# Shaping a minibinder against an HPt domain

Our starting design is a 66-residue minibinder that lays two helices against a largely helical surface. Its target is a histidine-containing phosphotransfer (HPt) domain-containing protein from Glaciimonas.

Target sequence: MNQANSYIYIDPLVLFNATGGDIESFRSLSHTFLEIAPPMFERLKTAILVGDAKLIGREIHSFRGTTALVGAIQLTSSLVELEQLVQDQGVSYLAQHIGKLWLLFCLVTQEVKDSIMYFQGDLG

Starting binder: NSDDDDEEERSSILAQIEGARAFIVALREMLEEAGDDEERAKELRRLLREFERALKILKDRLAELQ

Predicted structure:
């Protein structure tokens, strides 16, 4: 059955459609997200803690592209809001957002893991 | 079929293209970092091909909207 509507933090159809509907490619790209995205989050976190506005902007841009590809609308929107906050208010209050971003990222990551298992069609 | 639906779809595909490019950049960096680990390098090259294919699919979809 189609479970795309049972996900809260991702839309797996976004990535599935980007693969041309190829389940093996969807699985490969989803696993790649799970490998690459955590270091991207850590680089963004480090940039925020250092307070380097230019670095923060670059890391937000990279990270939100990857979150968009897995259909993580809430996390992507939060990153866009963070980027606007840097432009409007500078870097002084960004660290207080790290916890919320981490929570959203963990939820997204778990749903990506769930989507890989569902699209395998083999859950023992 | 509204103009808003087409613009929203185009914007979404552009974001997905940027995502695929970000994966490709990250994979190339990981490939450089893999050094002598030929098993990891082989897997990274395979993944690069997969994301390049996804990028082509997304670009073709974007072209169909224009």
């Amino acid at each position: 059955m189609n479970q795309a509507n049972s996900y809260i933090y991702i839309d797996p159809l976004v990535l599935f459609n980007a693969t041309g509907g190829d389940i093996e490619s969807f699985r490969s790209l989803s696993h790649t997200f799970l490998e690459i995205a955590p270091p991207m989050f850590e680089r963004l976190k480090t940039a925020i803690l250092v307070g380097d506005a230019k670095l923060i902007g670059r890391e937000i841009h990279s990270f939100r592209g990857t979150t968009a590809l897995v259909g993580a609308i809430q996390l992507t929107s939060s990153l866009v809001e963070l980027e606007q906050l840097v432009q409007d208010q500078g870097v002084s209050y960004l660290a207080q957002h790290i916890g919320k971003l981490w929570l959203l990222f963990c939820l997204v990551t778990q749903e990506v893991k769930d989507s890989i298992m569902y699209f395998q069609g083999d859950l023992g | 079929n509204s103009d808003d639906d087409d613009e929203e779809e185009r914007s979404s595909i552009l974001a997905q293209i940027e995502g695929a490019r970000a994966f490709i950049v990250a994979l190339r960096e990981m490939l450089e970092e893999a050094g002598d680990d030929e098993e990891r390098a082989k897997e990274l090259r395979r993944l690069l091909r997969e994301f390049e294919r996804a990028l082509k699919i997304l670009k073709d979809r974007l072209a169909e909207l224009q």

On the binder's first helix, Phe23 rests among target Thr32, Phe33, Ile36, Thr66 and Leu69, while Gln16 meets target Val14 and Leu69. On its second helix, Phe51 covers target Leu29 and Thr32, and Ile57 and Leu58 lie against target Ala18.

All structures and effects here come from a computed model, so they are plausible but unmeasured. Each design mutates the baseline, meaning the best binder so far.

## The margins of the contact surface

Problem: Binder Leu48, on the second helix, has no stable contact with the target. Does changing leucine 48 to isoleucine matter?

Solution: The mutation is predicted to be beneficial and enters the baseline. Ile48 makes no stable contact either, so the interface does not explain the gain.

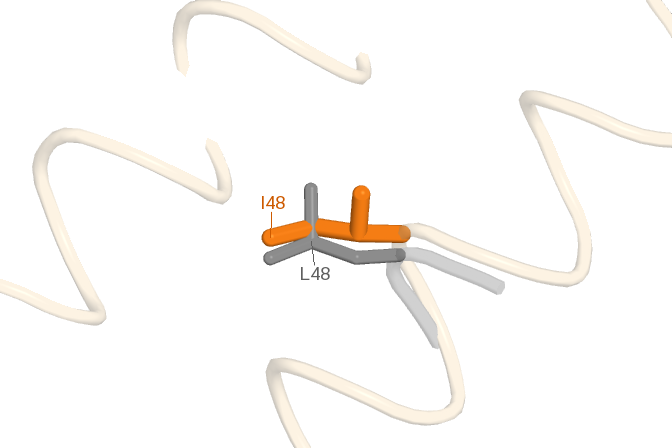
Leucine 48 to isoleucine, with the old side chain gray and the new one orange; target residues, blue in close-ups, are too distant to appear here. Dashes in these pictures mark polar contacts in a single prediction; the text goes by what most predictions agree on, which may be fewer bonds.

Problem: Binder Ala20, on the first helix, just grazes target Leu69. What follows from alanine 20 to threonine?

Solution: Computed binding goes down sharply, and we keep alanine. The model cannot place this binder reliably; perhaps a branched, polar side chain fits poorly beside the target's leucine.

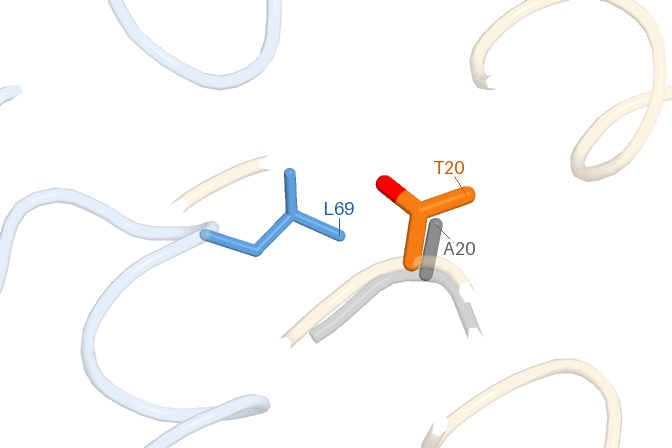
Alanine 20 to threonine, beside target Leu69.

Problem: Binder Ala15, also on the first helix, brushes target Gly65 and Ala68. How does alanine 15 to phenylalanine fare?

Solution: It is expected to help and is carried forward. The ring lies against target Arg64, Thr76 and Val80, probably burying surface that a methyl group cannot reach.

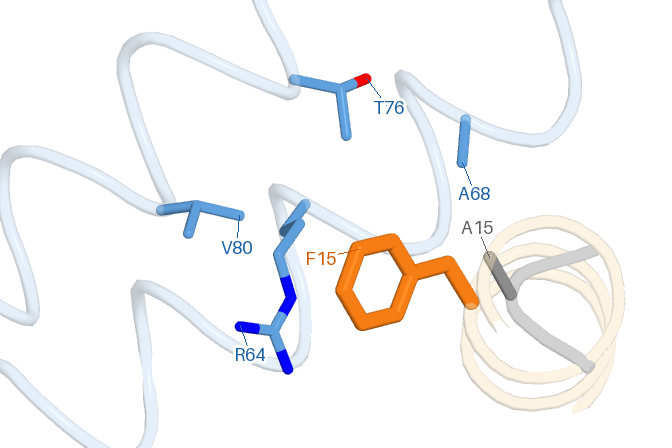
Alanine 15 to phenylalanine, with target Arg64, Ala68, Thr76 and Val80.

## Around target Thr32, Glu35 and Ile36

Problem: On the first helix, binder Leu14 has no lasting target contact, while Met30 leans on target Glu35 and Ile36. What about leucine 14 to arginine with methionine 30 to arginine?

Solution: The pair is superior by the score and joins the baseline. Arg14 remains unengaged, while Arg30 lies along target Glu35 and forms a salt bridge with it. Charge pairing is a plausible reason, although neither mutation is tested alone.

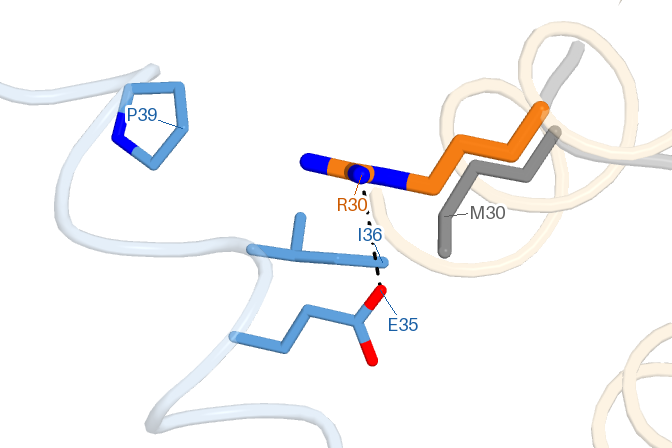
Methionine 30 to arginine, with target Glu35, Ile36 and Pro39.

Problem: One turn from that bridge, binder Leu27 sits against target Thr32 and Ile36. What happens with leucine 27 to phenylalanine plus arginine 30 to threonine?

Solution: This is predicted to be strongly deleterious, so the baseline stands. No dependable bound arrangement emerges. The ring may crowd the target, and threonine cannot form a salt bridge, but we cannot separate these effects.

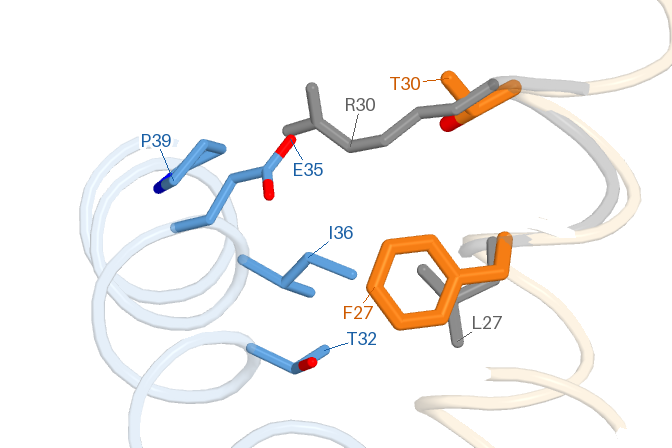
Leucine 27 to phenylalanine and arginine 30 to threonine, overlaid on the baseline pose near target Thr32, Glu35, Ile36 and Pro39.

Problem: Binder Phe23 occupies its patch around target Ile36, Leu47 skims target Ser28 and Thr32, and Leu58 meets target Ala18. What if we combine phenylalanine 23 to methionine, leucine 47 to phenylalanine and leucine 58 to valine?

Solution: The combination is expected to hurt and is dropped. Met23 retains target Thr32 and Ile36 but loses Phe33, Thr66 and Leu69. Binder Phe47 meets target Ser28, and Val58 still reaches target Ala18. Thinner packing at position 23 need not be the cause, since the other mutations come with it.

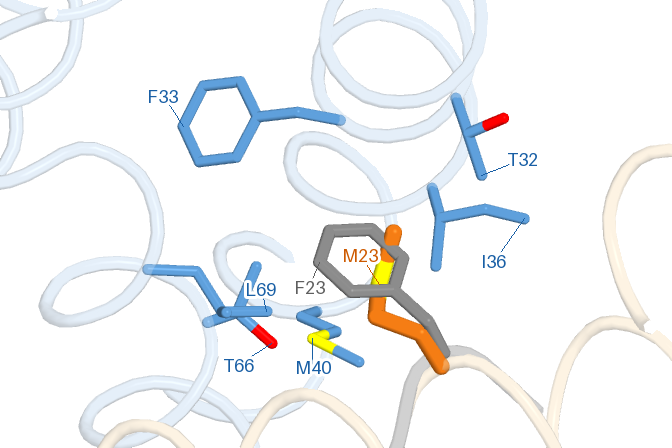
Phenylalanine 23 to methionine, among target Thr32, Phe33, Ile36, Met40, Thr66 and Leu69.

Problem: Binder Arg30 pairs with target Glu35. What does arginine 30 to tryptophan do alone?

Solution: Computed binding goes down steeply, and arginine stays. Tryptophan touches target Glu35 and Ile36 without a salt bridge, suggesting that a bulky aromatic ring suits this acidic spot poorly.

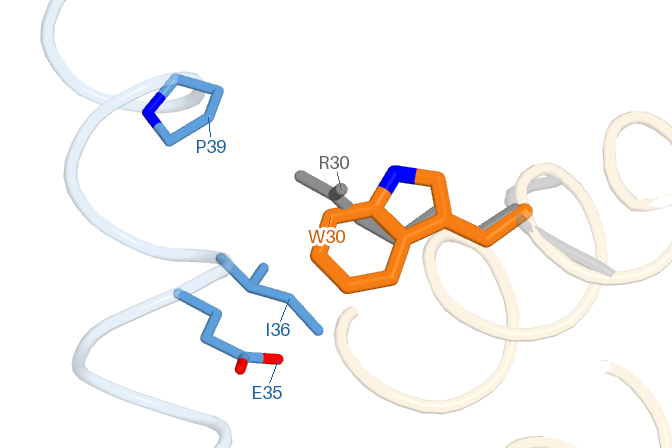
Arginine 30 to tryptophan, with target Glu35, Ile36 and Pro39.

## The second helix and the edge near target Arg64

Problem: In the baseline, binder Glu50 lies against target Leu29, and Ile57 against target Ala18 and Thr19. How about glutamate 50 to lysine with isoleucine 57 to valine?

Solution: The design is far inferior by the score and is set aside. Its placement is uncertain, and the charge reversal, the shorter hydrophobic side chain or both could be responsible.

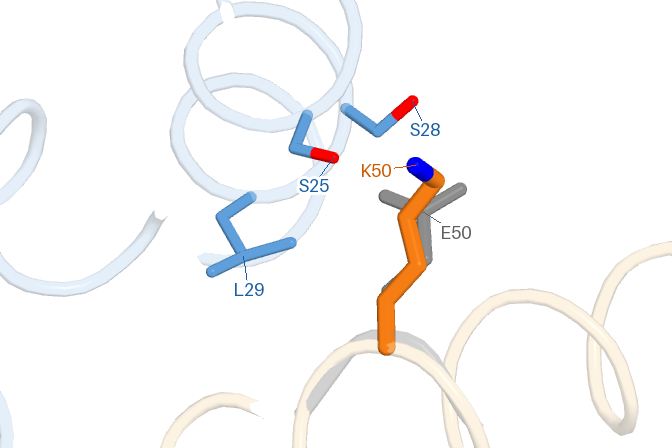
Glutamate 50 to lysine, overlaid on the baseline pose near target Ser25, Ser28 and Leu29.

Problem: Binder Glu18, on the first helix, forms a salt bridge with target Arg64. What comes of glutamate 18 to aspartate?

Solution: It is predicted to be neutral, and glutamate stays. The shorter Asp18 gives up the bridge and touches target His61. Either the bridge contributes little or the new contact compensates.

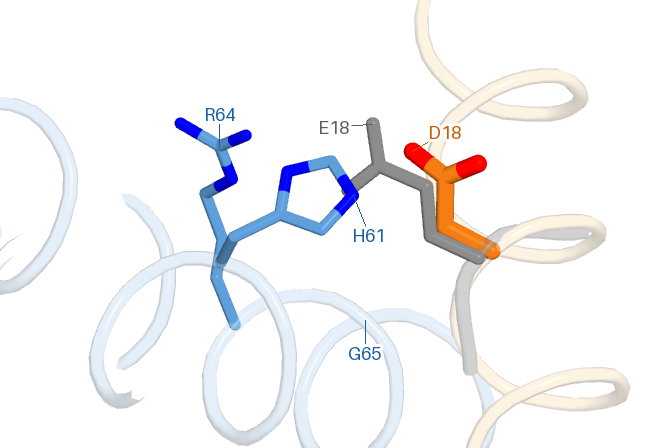
Glutamate 18 to aspartate, with target His61, Arg64 and Gly65.

Problem: Binder Ala54, on the second helix, lightly touches target Ala18 and Leu29. What do you expect from alanine 54 to tyrosine?

Solution: It is expected to hurt badly, and we keep alanine. The model finds no convincing way to seat the binder, possibly because the ring needs more room than this gap offers.

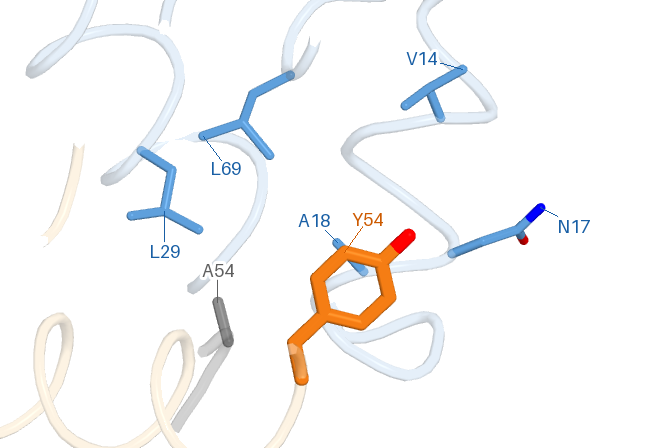
Alanine 54 to tyrosine, with target Val14, Asn17, Ala18, Leu29 and Leu69.

Problem: Return to binder Glu50, against target Leu29. How does glutamate 50 to leucine compare?

Solution: It is about level by the score, leaving the baseline unchanged. Leu50 contacts target Ser25 and Leu29, and binder Phe51 gains target Leu69. The negative charge appears dispensable, yet the added contacts bring no clear benefit.

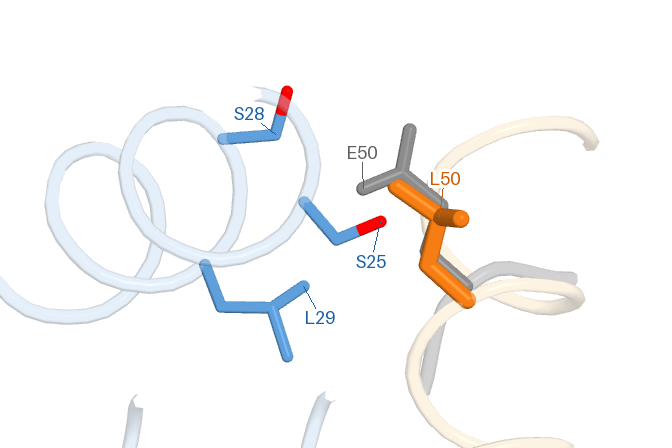
Glutamate 50 to leucine, with target Ser25, Ser28 and Leu29.

## The central patch and its flanks

Problem: Binder Leu27 rests on target Thr32 and Ile36. What is the effect of leucine 27 to methionine?

Solution: Computed binding goes down a long way, so leucine remains. Methionine touches the same residues, leaving the drop unexplained by contacts. Leucine's branched, less flexible shape may matter.

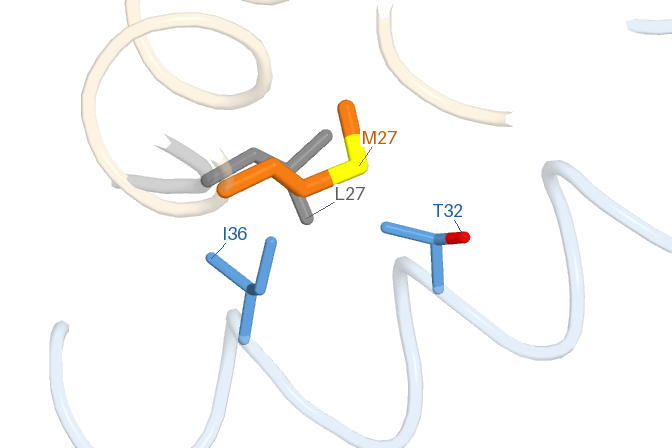
Leucine 27 to methionine, with target Thr32 and Ile36.

Problem: On the first helix, binder Ser12 and Arg21 lack stable target contacts, while Phe23 meets target Thr32, Phe33, Ile36, Thr66 and Leu69. What about serine 12 to methionine, arginine 21 to glutamate and phenylalanine 23 to isoleucine?

Solution: Computed binding goes up, and all three enter the baseline. Met12 reaches target Thr76, Glu21 remains unengaged, and Ile23 keeps only target Ile36 and Thr66. Binder Leu27 also loses target Ile36. New peripheral packing or a better central fit may contribute, but no single mutation can take the credit.

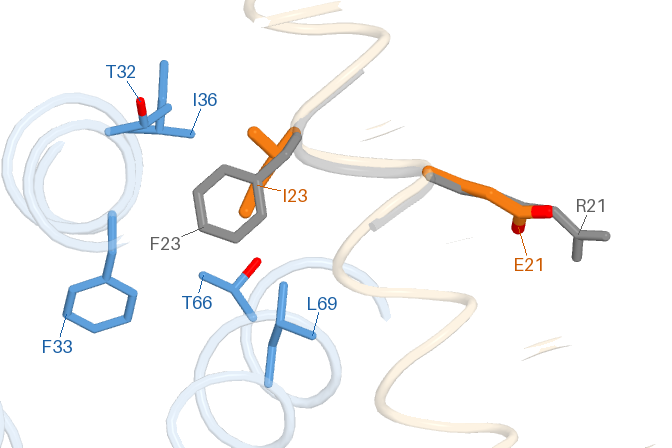
Phenylalanine 23 to isoleucine and arginine 21 to glutamate, with target Thr32, Phe33, Ile36, Thr66 and Leu69.

Problem: Binder Glu18 pairs with target Arg64, Arg30 bridges to target Glu35 and now touches Ile36, and binder Glu50 meets target Ser25 and Leu29. What happens with glutamate 18 to aspartate, arginine 30 to glutamine and glutamate 50 to leucine?

Solution: The set is predicted to be neutral and is not adopted. Asp18 meets target His61, Gln30 only grazes target Ile36, and Leu50 keeps glutamate's partners. Binder Ile23 loses target Thr66. Neither of the lost salt bridges seems essential in this combination.

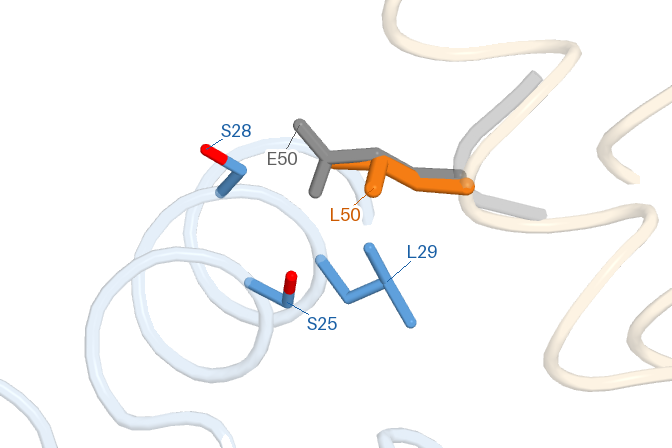
Glutamate 50 to leucine, with target Ser25, Ser28 and Leu29.

Problem: Binder Ala20 still brushes target Leu69. How does alanine 20 to methionine fare?

Solution: It is inferior by the score, and alanine stays. Met20 makes fuller contact with target Leu69, but threonine and methionine both losing suggests that space here is limited.

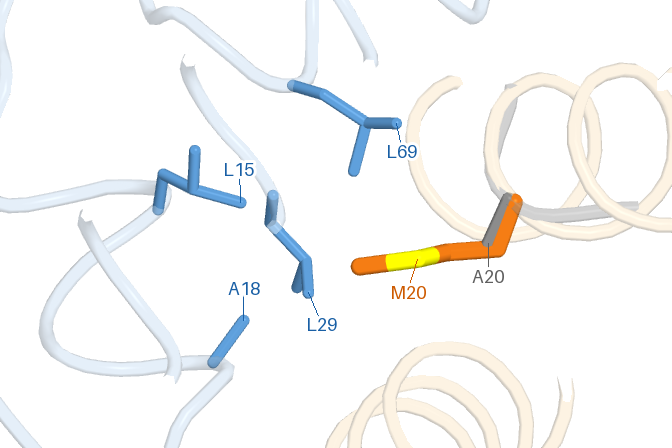
Alanine 20 to methionine, with target Leu15, Ala18, Leu29 and Leu69.

Problem: Binder Leu27 touches target Thr32, Arg30 engages target Glu35 and Ile36, and Glu50 meets target Ser25 and Leu29. What follows from leucine 27 to threonine, arginine 30 to threonine and glutamate 50 to leucine?

Solution: The design is predicted to be highly deleterious and is discarded. It has no trustworthy placement. Because Leu50 is tolerated elsewhere, suspicion falls on the threonines, which are short and less favorable in helices.

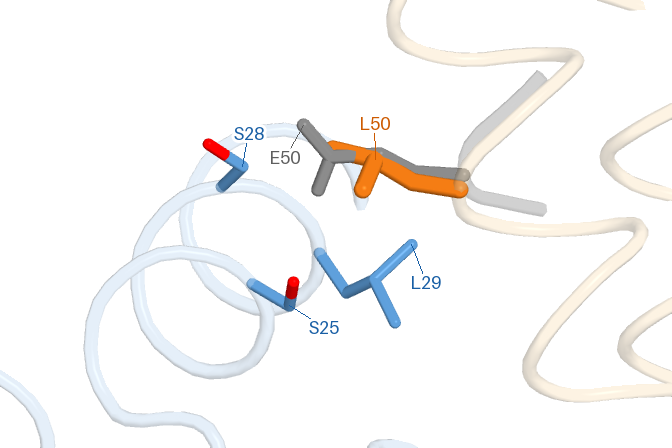
Glutamate 50 to leucine, beside target Ser25, Ser28 and Leu29.

Problem: On the second helix, binder Arg40 forms a salt bridge with target Glu35, Leu47 skims target Ser28 and Thr32, and Glu50 meets target Ser25 and Leu29. What about arginine 40 to methionine, leucine 47 to methionine and glutamate 50 to aspartate?

Solution: Together they are expected to hurt greatly, and none is kept. Met40 loses hold of the target, Met47 meets target Thr32, and Asp50 hydrogen-bonds to target Ser28 while touching Leu29. Binder Gln16 and Ile23 lose target Val14 and Thr66, respectively. The missing bridge or a shift across the interface could be responsible.

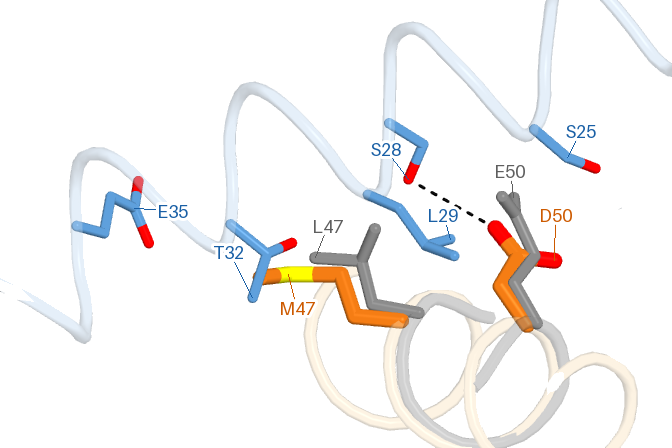
Glutamate 50 to aspartate and leucine 47 to methionine, with target Ser25, Ser28, Leu29, Thr32 and Glu35.

Problem: Binder Leu27 lies against target Thr32. What does leucine 27 to serine do?

Solution: It is far inferior by the score, so leucine stays. Ser27 has no stable target contact, and binder Gln16, Ala22 and Ile23 lose target Val14, Ser62 and Thr66, respectively. Gln16 gains a hydrogen bond to the backbone of target Ala68, and binder Leu47 settles on target Thr32. Removing leucine's bulk probably lets the binder shift.

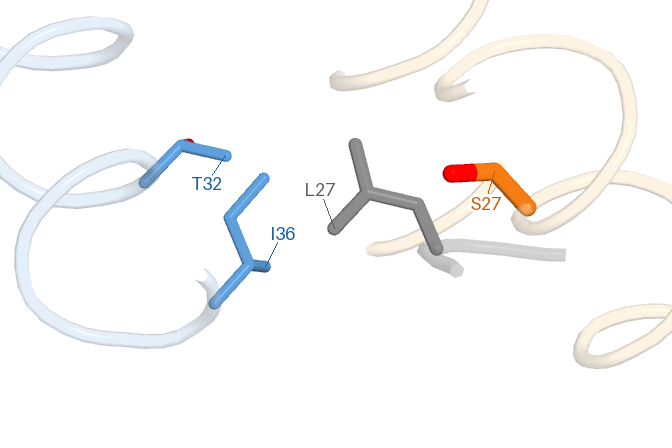
Leucine 27 to serine, with target Thr32 and Ile36.

## The whole interface

The best design is far superior to the start by the score, with a confidently predicted interface. It carries Met12, Arg14, Phe15, Glu21, Ile23, Arg30 and Ile48.

Final binder: NSDDDDEEERSMIRFQIEGAEAIIVALRERLEEAGDDEERAKELRRLIREFERALKILKDRLAELQ

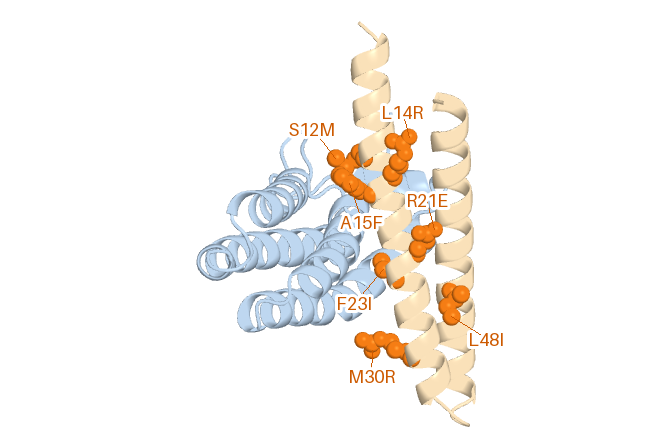
The final complex, with the target pale blue, the binder pale orange and side chains that differ from the start as orange spheres.

So what does this target want? The predictions favor a hydrophobic stripe along the binder's first helix. The clearest evidence supports a large ring at position 15, against target Arg64, Thr76 and Val80, and leucine at 27, against target Thr32. Binder Met12 and Ile23 complete the stripe, although they are supported only as part of a group. On the second helix, Phe51, Ile57 and Leu58 supply nonpolar cover around target Leu29 and Ala18.

Near target Glu35, the favored binder has arginines at 30 and 40, though glutamine at 30 is tolerated in one combination. Binder position 18 accepts either acidic residue, 50 accepts glutamate or leucine, and 48 prefers isoleucine to leucine without any stable target contact.

The predictions argue against replacing binder Leu27, even with methionine, and against tryptophan at 30. They also favor keeping alanine at 20 and 54, where every larger side chain tried lowers computed binding.